# Substitutions in an antibody Fv against the transcriptional antiterminator Rof

Target, Rof from Gammaproteobacteria: MVTCAQHDYIEIACLYQISVCLELEHGEFVKGIALDTAYDQQKRHCILINTDEGDQWIPIDSLCAMHAMSKNPHFSEIYFQ

Starting Fv, with heavy (HC) and light (LC) chains each numbered sequentially: VH: DVQLQESGPSLVKPSQTLSLTCSVTGDSVTSDVWSWIRKFPGNRLEYMGYVFYDGETDYNPSLKSRISITRDTSKNQYYLDLNSVTTEDTATYYCANQIFNYWGQGTLVTVSA VL: DIVLTQSPATLSVTPGNSVSLSCRASQSVLNVLHWYQQKSHESPRLLIKAASILESGIPSRFSGSGSGTDFTLSINSVETEDFGMYFCQQRLGWLTTFGGGTKLEIK

Predicted starting complex, target first:
Amino acid sequence: MVTCAQHDYIEIACLYQISVCLELEHGEFVKGIALDTAYDQQKRHCILINTDEGDQWIPIDSLCAMHAMSKNPHFSEIYFQ
Amino acid sequence: DVQLQESGPSLVKPSQTLSLTCSVTGDSVTSDVWSWIRKFPGNRLEYMGYVFYDGETDYNPSLKSRISITRDTSKNQYYLDLNSVTTEDTATYYCANQIFNYWGQGTLVTVSA
Amino acid sequence: DIVLTQSPATLSVTPGNSVSLSCRASQSVLNVLHWYQQKSHESPRLLIKAASILESGIPSRFSGSGSGTDFTLSINSVETEDFGMYFCQQRLGWLTTFGGGTKLEIK
């Protein structure tokens, strides 16, 4: 479960359109620009990432870490467990 | 598997520019964030700066007026230039990736007259 | 700057005994605190990421705990290859910082 403090960093990444590398469970990575959050049809809270392959919605509960790929004053990395 | 290797001079005179190269194999220099770190005599580690995947840089404020980090995508290398060195810049210099799970072997640079 | 203070500066131990190393942050770093080992003439090696996550390939006798400002690296049954320097690092903000290190040496 992502804490309120950790979720604030997800909102920051989307607000400022920060390029991120998302580390998913089982060592999977997704790189792209953070754009938005929304709920899917299963009521999972998701983050929208614009990747080289197009836009992807990723459930926030599946995130292990978020690493900043672009310069920003807010964070370098956040771990969600 | 990613490997990093530092190269450059081992001795630099005060007031000169220290210039080092990090050669990256096993990954593209444009696909990660790459950093320079140094270790002083007495085992203190200091983050120096990094170059982001889009080529922007961020530097430790204590070095900002003297440091430049650049890269050459065709050679898959990135570089450190530290201007106006003094004997207090004597250290072992390391390159590393963003999450610091890959480090170069380190290169000792001595600043001495 | 987020200052990381490691204690003790030096820890002497007989192999087979267990030890704990402390890292204290000057302000909360959440769980974004990592531990490294550095042996003589080698580069640093990542042991523990995010306070408690054991890096792949690291022996299970290493463990990490803590959050916020107080963090601990524990080594159960120290082996001879474990002697060397140990550093903590925070990467919450863009200005990453390291602790001053703890030297683990044979008693």

Binding was never measured, and every structure and outcome here is a computed prediction.

## Round 1

Is HC T57Q predicted to bind better than, worse than or the same as the starting design, our first reference?

Prediction: About the same. This CDR-H2 residue hydrogen-bonds to target Lys71 through its backbone, which glutamine can offer just as threonine does. The reference stays.

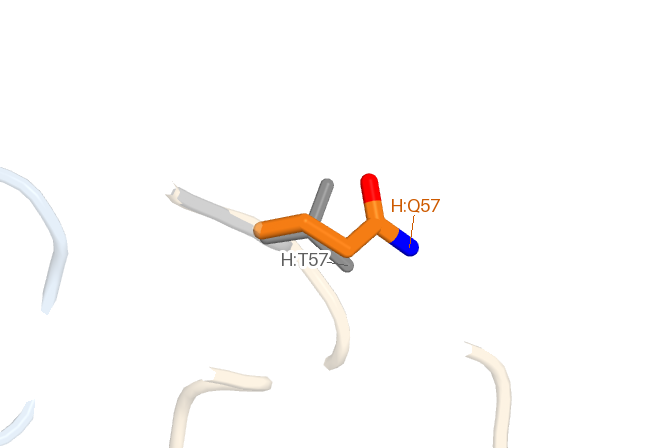
HC T57Q, with no target residue near enough to draw; close-ups show old side chains in gray, new ones in orange and target residues in blue. These views use one predicted model apiece and draw its polar contacts as dashes; only those that persist from model to model count as bonds in the text.

## Round 2

What does HC I99L do to modelled binding?

Prediction: It leaves it essentially unchanged. Leucine, an isomer of isoleucine, rests against target His67 from CDR-H3 as before. LC Trp94 gains a hydrogen bond to the target's Phe75 backbone, but the substitution is not kept.

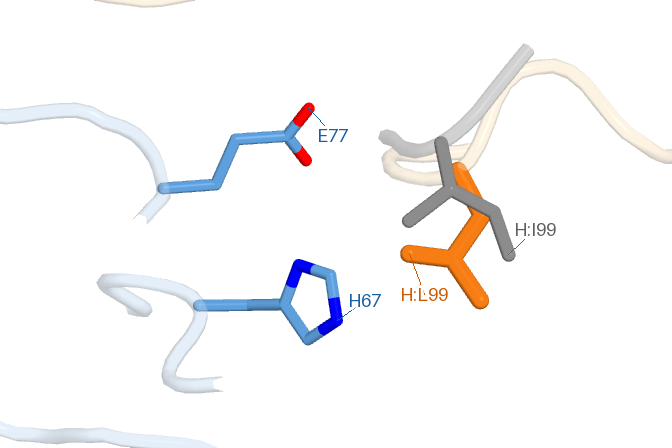
HC I99L with target His67 and Glu77.

## Round 3

What is the computed verdict on HC E56Y + HC I99S + LC A50V?

Prediction: Strongly unfavourable; binding falls sharply. In the reference, HC Glu56 grazes target Lys71, HC Ile99 meets His67 and LC Ala50 sits against Tyr79. The variant cannot be placed reliably on Rof. Serine may give up useful nonpolar surface, or valine may crowd Tyr79, but no substitution can be singled out.

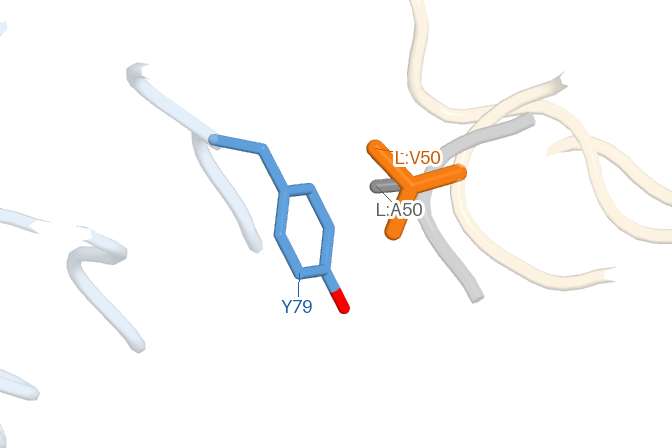
LC A50V with target Tyr79.

## Round 4

Does HC E56I + LC V32D + LC L92G undermine the reference's predicted binding?

Prediction: Yes, severely. No dependable binding pose emerges. LC Val32 normally lies against target Glu77 and Tyr79, where aspartate would bring like charges together. LC Leu92 makes a backbone hydrogen bond with target Ser76, which flexible glycine might loosen. Both are plausible causes, though neither is separated from the change at HC Glu56, near target Lys71.

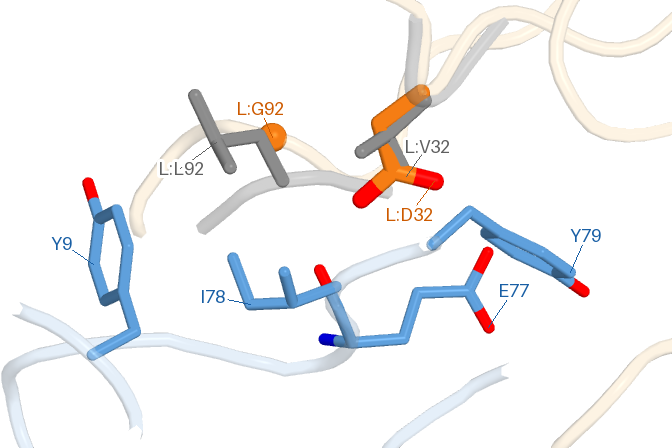
LC V32D + LC L92G laid onto the reference pose, with target Tyr9, Glu77, Ile78 and Tyr79.

## Round 5

True or false: HC F52M would raise the expected affinity.

Prediction: False; it goes down. The CDR-H2 phenylalanine lies against target Ser70 and Lys71. Methionine keeps both and reaches Met69, and the LC gains contacts. However, HC Val33 leaves target Met69, HC Ile99 leaves His67, and the salt bridge from LC Lys49 to target Glu23 breaks. A rigid ring may position the Fv better than a flexible chain.

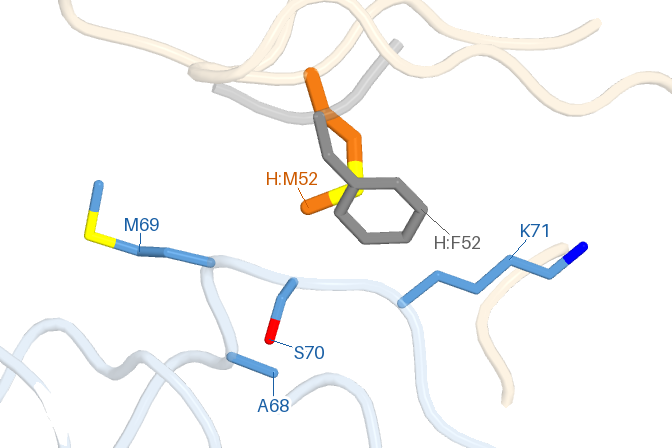
HC F52M with target Ala68, Met69, Ser70 and Lys71.

## Round 6

Is HC S31Q + HC I99V + LC G93L modelled as better, worse or the same for binding?

Prediction: Better, and it becomes the reference. The substituted residues themselves explain little: HC Gln31 loses serine's backbone hydrogen bond to target Lys31, HC Val99 only brushes His67 and Glu77, and LC Leu93 skims Pro73, His74 and Ser76.

Elsewhere, LC Leu30 meets target Tyr9, while LC Asn31 and Trp94 hydrogen-bond to the backbone of target Tyr79 and Phe75, respectively. The LC Lys49 salt bridge is lost. Replacing glycine may steady CDR-L3, but credit belongs to the trio.

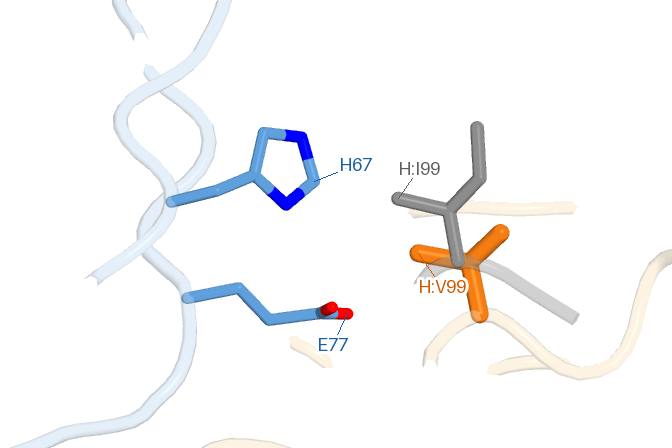
HC I99V with target His67 and Glu77.

## Round 7

How does LC H34W affect computed binding?

Prediction: It impairs it. Histidine in CDR-L1 hydrogen-bonds to target Glu77 and nestles against Tyr79, whereas tryptophan makes only glancing contact with either. The larger ring probably cannot fit with its hydrogen-bond donor facing the carboxylate.

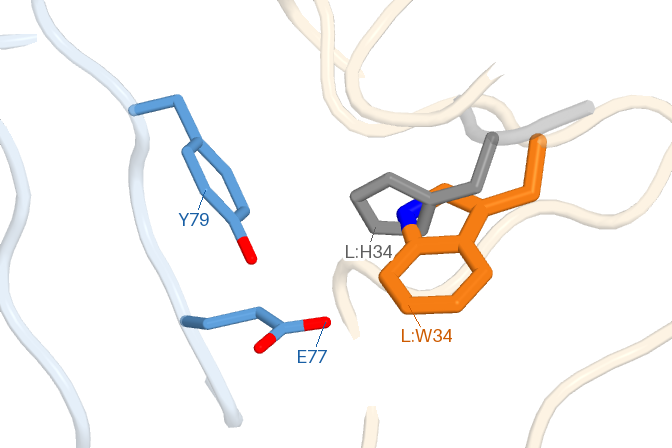
LC H34W with target Glu77 and Tyr79.

## Round 8

What verdict does LC A50R earn for predicted binding?

Prediction: Very unfavourable. Alanine's methyl group in CDR-L2 sits against target Tyr79, and with arginine no credible pose is found. Although the acidic target Glu23 is nearby, there seems to be too little room. That would also fit round 3, which included valine here.

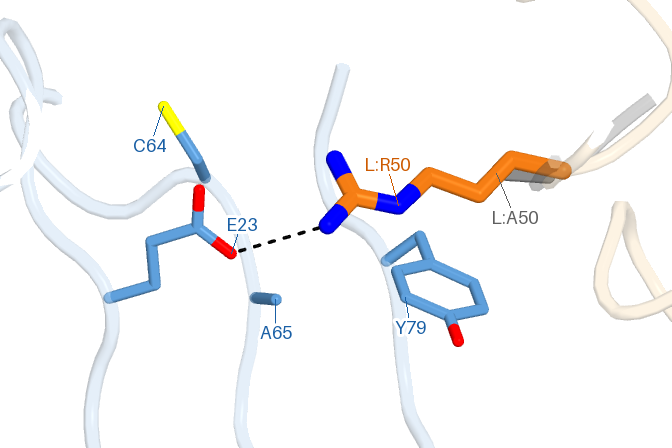
LC A50R with target Glu23, Cys64, Ala65 and Tyr79.

## Round 9

Does LC W94R undercut the reference's modelled binding?

Prediction: No, it roughly keeps pace, and is not adopted. The CDR-L3 tryptophan covers target Ala68 and Ser76 and hydrogen-bonds to the Phe75 backbone; arginine merely brushes Lys71, Asn72 and Ser76. LC Leu30 also leaves target Tyr9. Gains may compensate: HC Glu56 meets target Lys71, HC Val99 meets His67, and the LC Lys49 salt bridge returns.

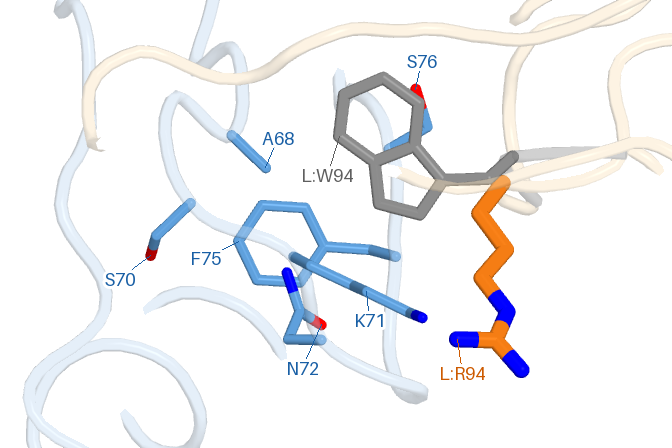
LC W94R with target Ala68, Ser70, Lys71, Asn72, Phe75 and Ser76.

## Round 10

True or false: LC L92F + LC L93N + LC W94E would boost predicted affinity.

Prediction: False; it drops. In CDR-L3, Phe92 keeps the backbone bond to target Ser76 and reaches Tyr9 and Ile78, Asn93 remains peripheral, and Glu94 holds none of tryptophan's contacts. Meanwhile LC Leu30 loses target Tyr9 and LC Asn31 loses its bond to Tyr79. Since round 9 tolerates losing tryptophan, disturbance of CDR-L1 may matter, though the three substitutions cannot be disentangled.

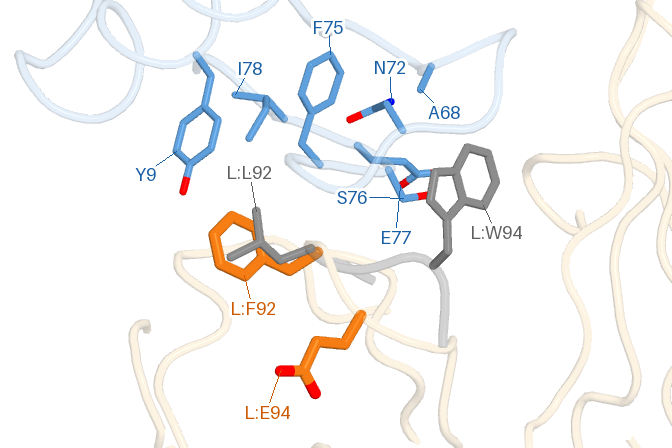
LC L92F + LC W94E with target Tyr9, Ala68, Asn72, Phe75, Ser76, Glu77 and Ile78.

## Round 11

Should LC N31I be expected to bind better, worse or the same?

Prediction: Worse. Asparagine's hydrogen bond to the target's Tyr79 backbone gives way to nonpolar contact with that residue, and LC Leu30 loses target Tyr9. A new bond from LC Trp94 to the target's Asn72 backbone does not rescue it. An exposed strand backbone probably prefers a polar partner.

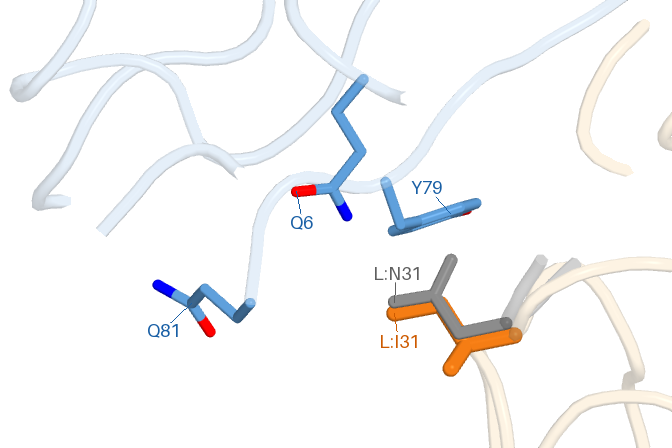
LC N31I with target Gln6, Tyr79 and Gln81.

## Round 12

What happens to modelled binding with HC D58Y + LC V32Y + LC L93Q?

Prediction: It is badly impaired. HC Tyr58, like aspartate, only grazes target Lys71, and LC Gln93 only grazes Ser76. LC Tyr32 keeps valine's contact with target Tyr79 but loses Glu77. LC Leu30, Asn31 and Leu92 lose their holds on target Tyr9, Tyr79 and Ser76, even as HC Asp27 and Asp32 form salt bridges to target Lys31. Bulk at LC 32 may push the light chain away, though it is not tested alone.

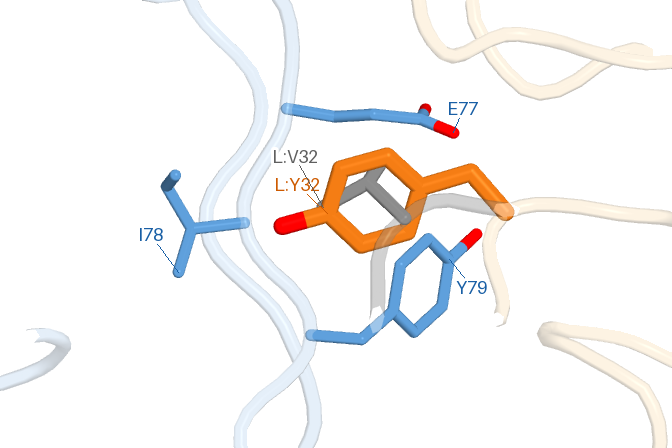
LC V32Y with target Glu77, Ile78 and Tyr79.

## Round 13

What is the verdict on LC N31L for computed binding?

Prediction: Unfavourable; it declines. Leucine leans on target Gln81 and gives up the hydrogen bond to the Tyr79 backbone, although HC Tyr53 and LC Trp94 gain contacts. Isoleucine and leucine both remove the amide and both lose ground, suggesting that polarity matters here.

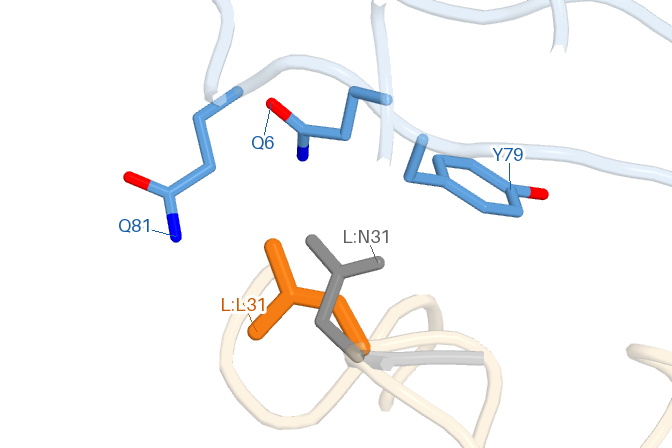
LC N31L with target Gln6, Tyr79 and Gln81.

## Round 14

Does LC L30F undermine the binding predicted for the reference?

Prediction: Yes, heavily. Phenylalanine in CDR-L1 keeps leucine's contact with Tyr9 on a target helix and adds Ala5, while HC Phe52 gains target Met69. These contacts do not explain the decline; the ring may be an awkward fit.

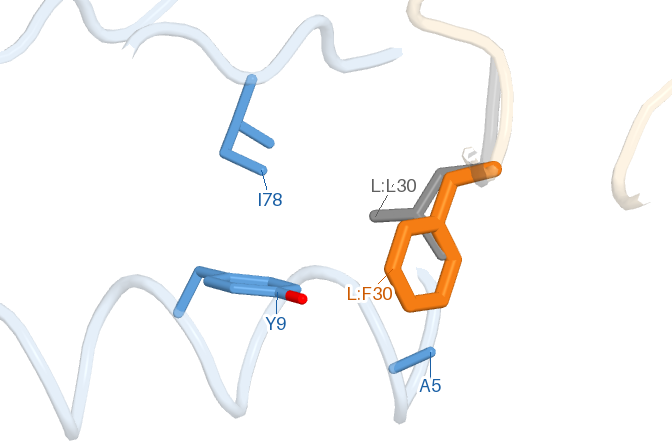
LC L30F with target Ala5, Tyr9 and Ile78.

## Round 15

True or false: LC L93V would increase modelled affinity.

Prediction: True, it rises, and this variant becomes the reference. Leucine skims target Pro73, His74 and Ser76, and valine just as lightly skims His74, Phe75 and Ser76, so contacts offer little explanation. Valine, branched close to the backbone, may favour a CDR-L3 shape that suits this target loop.

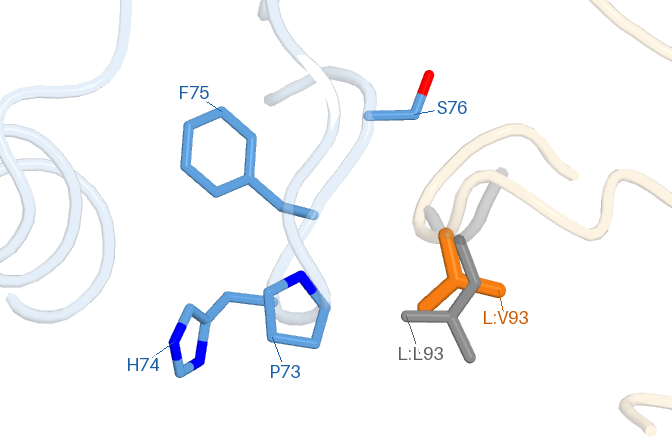
LC L93V with target Pro73, His74, Phe75 and Ser76.

## Round 16

Is predicted binding better, worse or the same with HC F52Y?

Prediction: About the same, so phenylalanine stays. Tyrosine retains target Ser70 and Lys71 and adds Met69, while LC Leu30 loses target Tyr9 and LC Trp94 loses Ala68 and its bond to Phe75. Set beside methionine in round 5, this suggests that the aromatic ring is what counts.

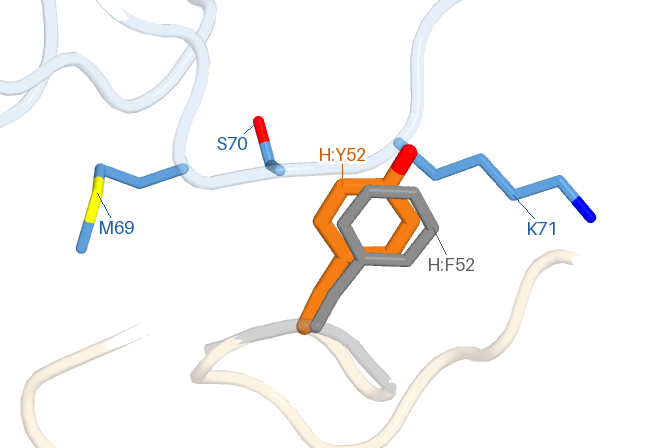
HC F52Y with target Met69, Ser70 and Lys71.

## Round 17

What does LC I53N do to expected binding?

Prediction: It enhances it, giving a new reference. Isoleucine in CDR-L2 has no lasting partner, whereas asparagine hydrogen-bonds to the backbone of target Gln81. HC Phe52 gains target Met69, and HC Val99 gains Cys21 and His67. Together these apparently outweigh the lost bonds from HC Gln98 to target Ala68 and LC Asn31 to Tyr79, and LC Trp94's lost contact with Ala68.

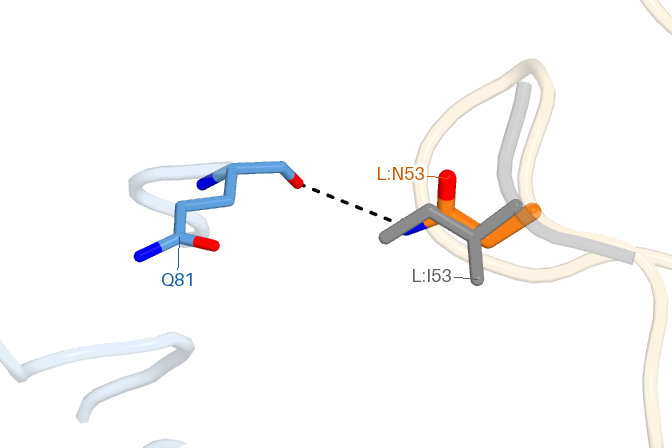
LC I53N with target Gln81.

## Round 18

What verdict would you give LC N53S for modelled binding?

Prediction: Unfavourable; it goes down, and asparagine stays. Serine loses the bond to target Gln81, probably because it is too short. The HC contacts also shift: Asp58 forms a salt bridge with target Lys71 and Gln98 regains Ala68, but Gln31, Phe52 and Tyr53 each lose a contact. Polarity alone does not seem sufficient at LC 53.

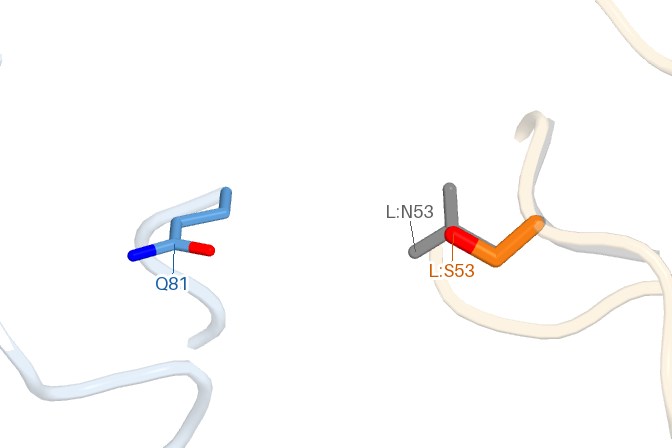
LC N53S with target Gln81.

## The final design and what Rof favours

The best design comes from round 17 and carries HC S31Q + HC I99V + LC I53N + LC G93V. It is predicted to bind far better than the start, with a confidently modelled interface.

Final sequence: VH: DVQLQESGPSLVKPSQTLSLTCSVTGDSVTQDVWSWIRKFPGNRLEYMGYVFYDGETDYNPSLKSRISITRDTSKNQYYLDLNSVTTEDTATYYCANQVFNYWGQGTLVTVSA VL: DIVLTQSPATLSVTPGNSVSLSCRASQSVLNVLHWYQQKSHESPRLLIKAASNLESGIPSRFSGSGSGTDFTLSINSVETEDFGMYFCQQRLVWLTTFGGGTKLEIK

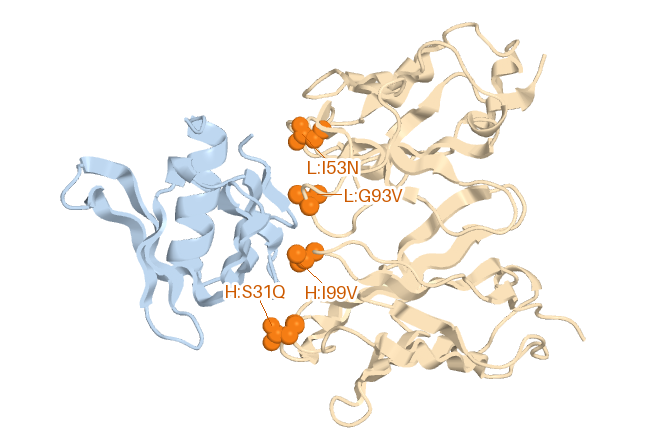
The final complex, with the target in pale blue, the binder in pale orange and side chains that differ from the start as orange spheres.

The predictions favour a close LC fit along target Ser76 to Gln81. Keep compact LC Val32 and Ala50 against Tyr79, LC His34 and Arg91 as polar and charged partners for Glu77, and the backbone bond from LC Leu92 to Ser76. Asparagine at LC 53 reaches the Gln81 backbone, and LC Lys49 pairs with target Glu23. Valine is preferred to leucine at LC 93, while LC 94 accepts tryptophan or arginine.

On the HC, the predictions favour an aromatic residue at 52, beside Tyr53, to cover the target's Met69 to Lys71 loop. An aliphatic residue at HC 99 suits target His67, and HC 57 contributes through its backbone.

The substitutions to avoid, by these predictions, are bulky ones at LC 30, 34 and 50, nonpolar ones at LC 31, serine at LC 53 and methionine at HC 52. Aspartate and tyrosine at LC 32 are suspect too, though tested only in combinations. Extra bulk around target Glu77 and Tyr79 looks especially risky.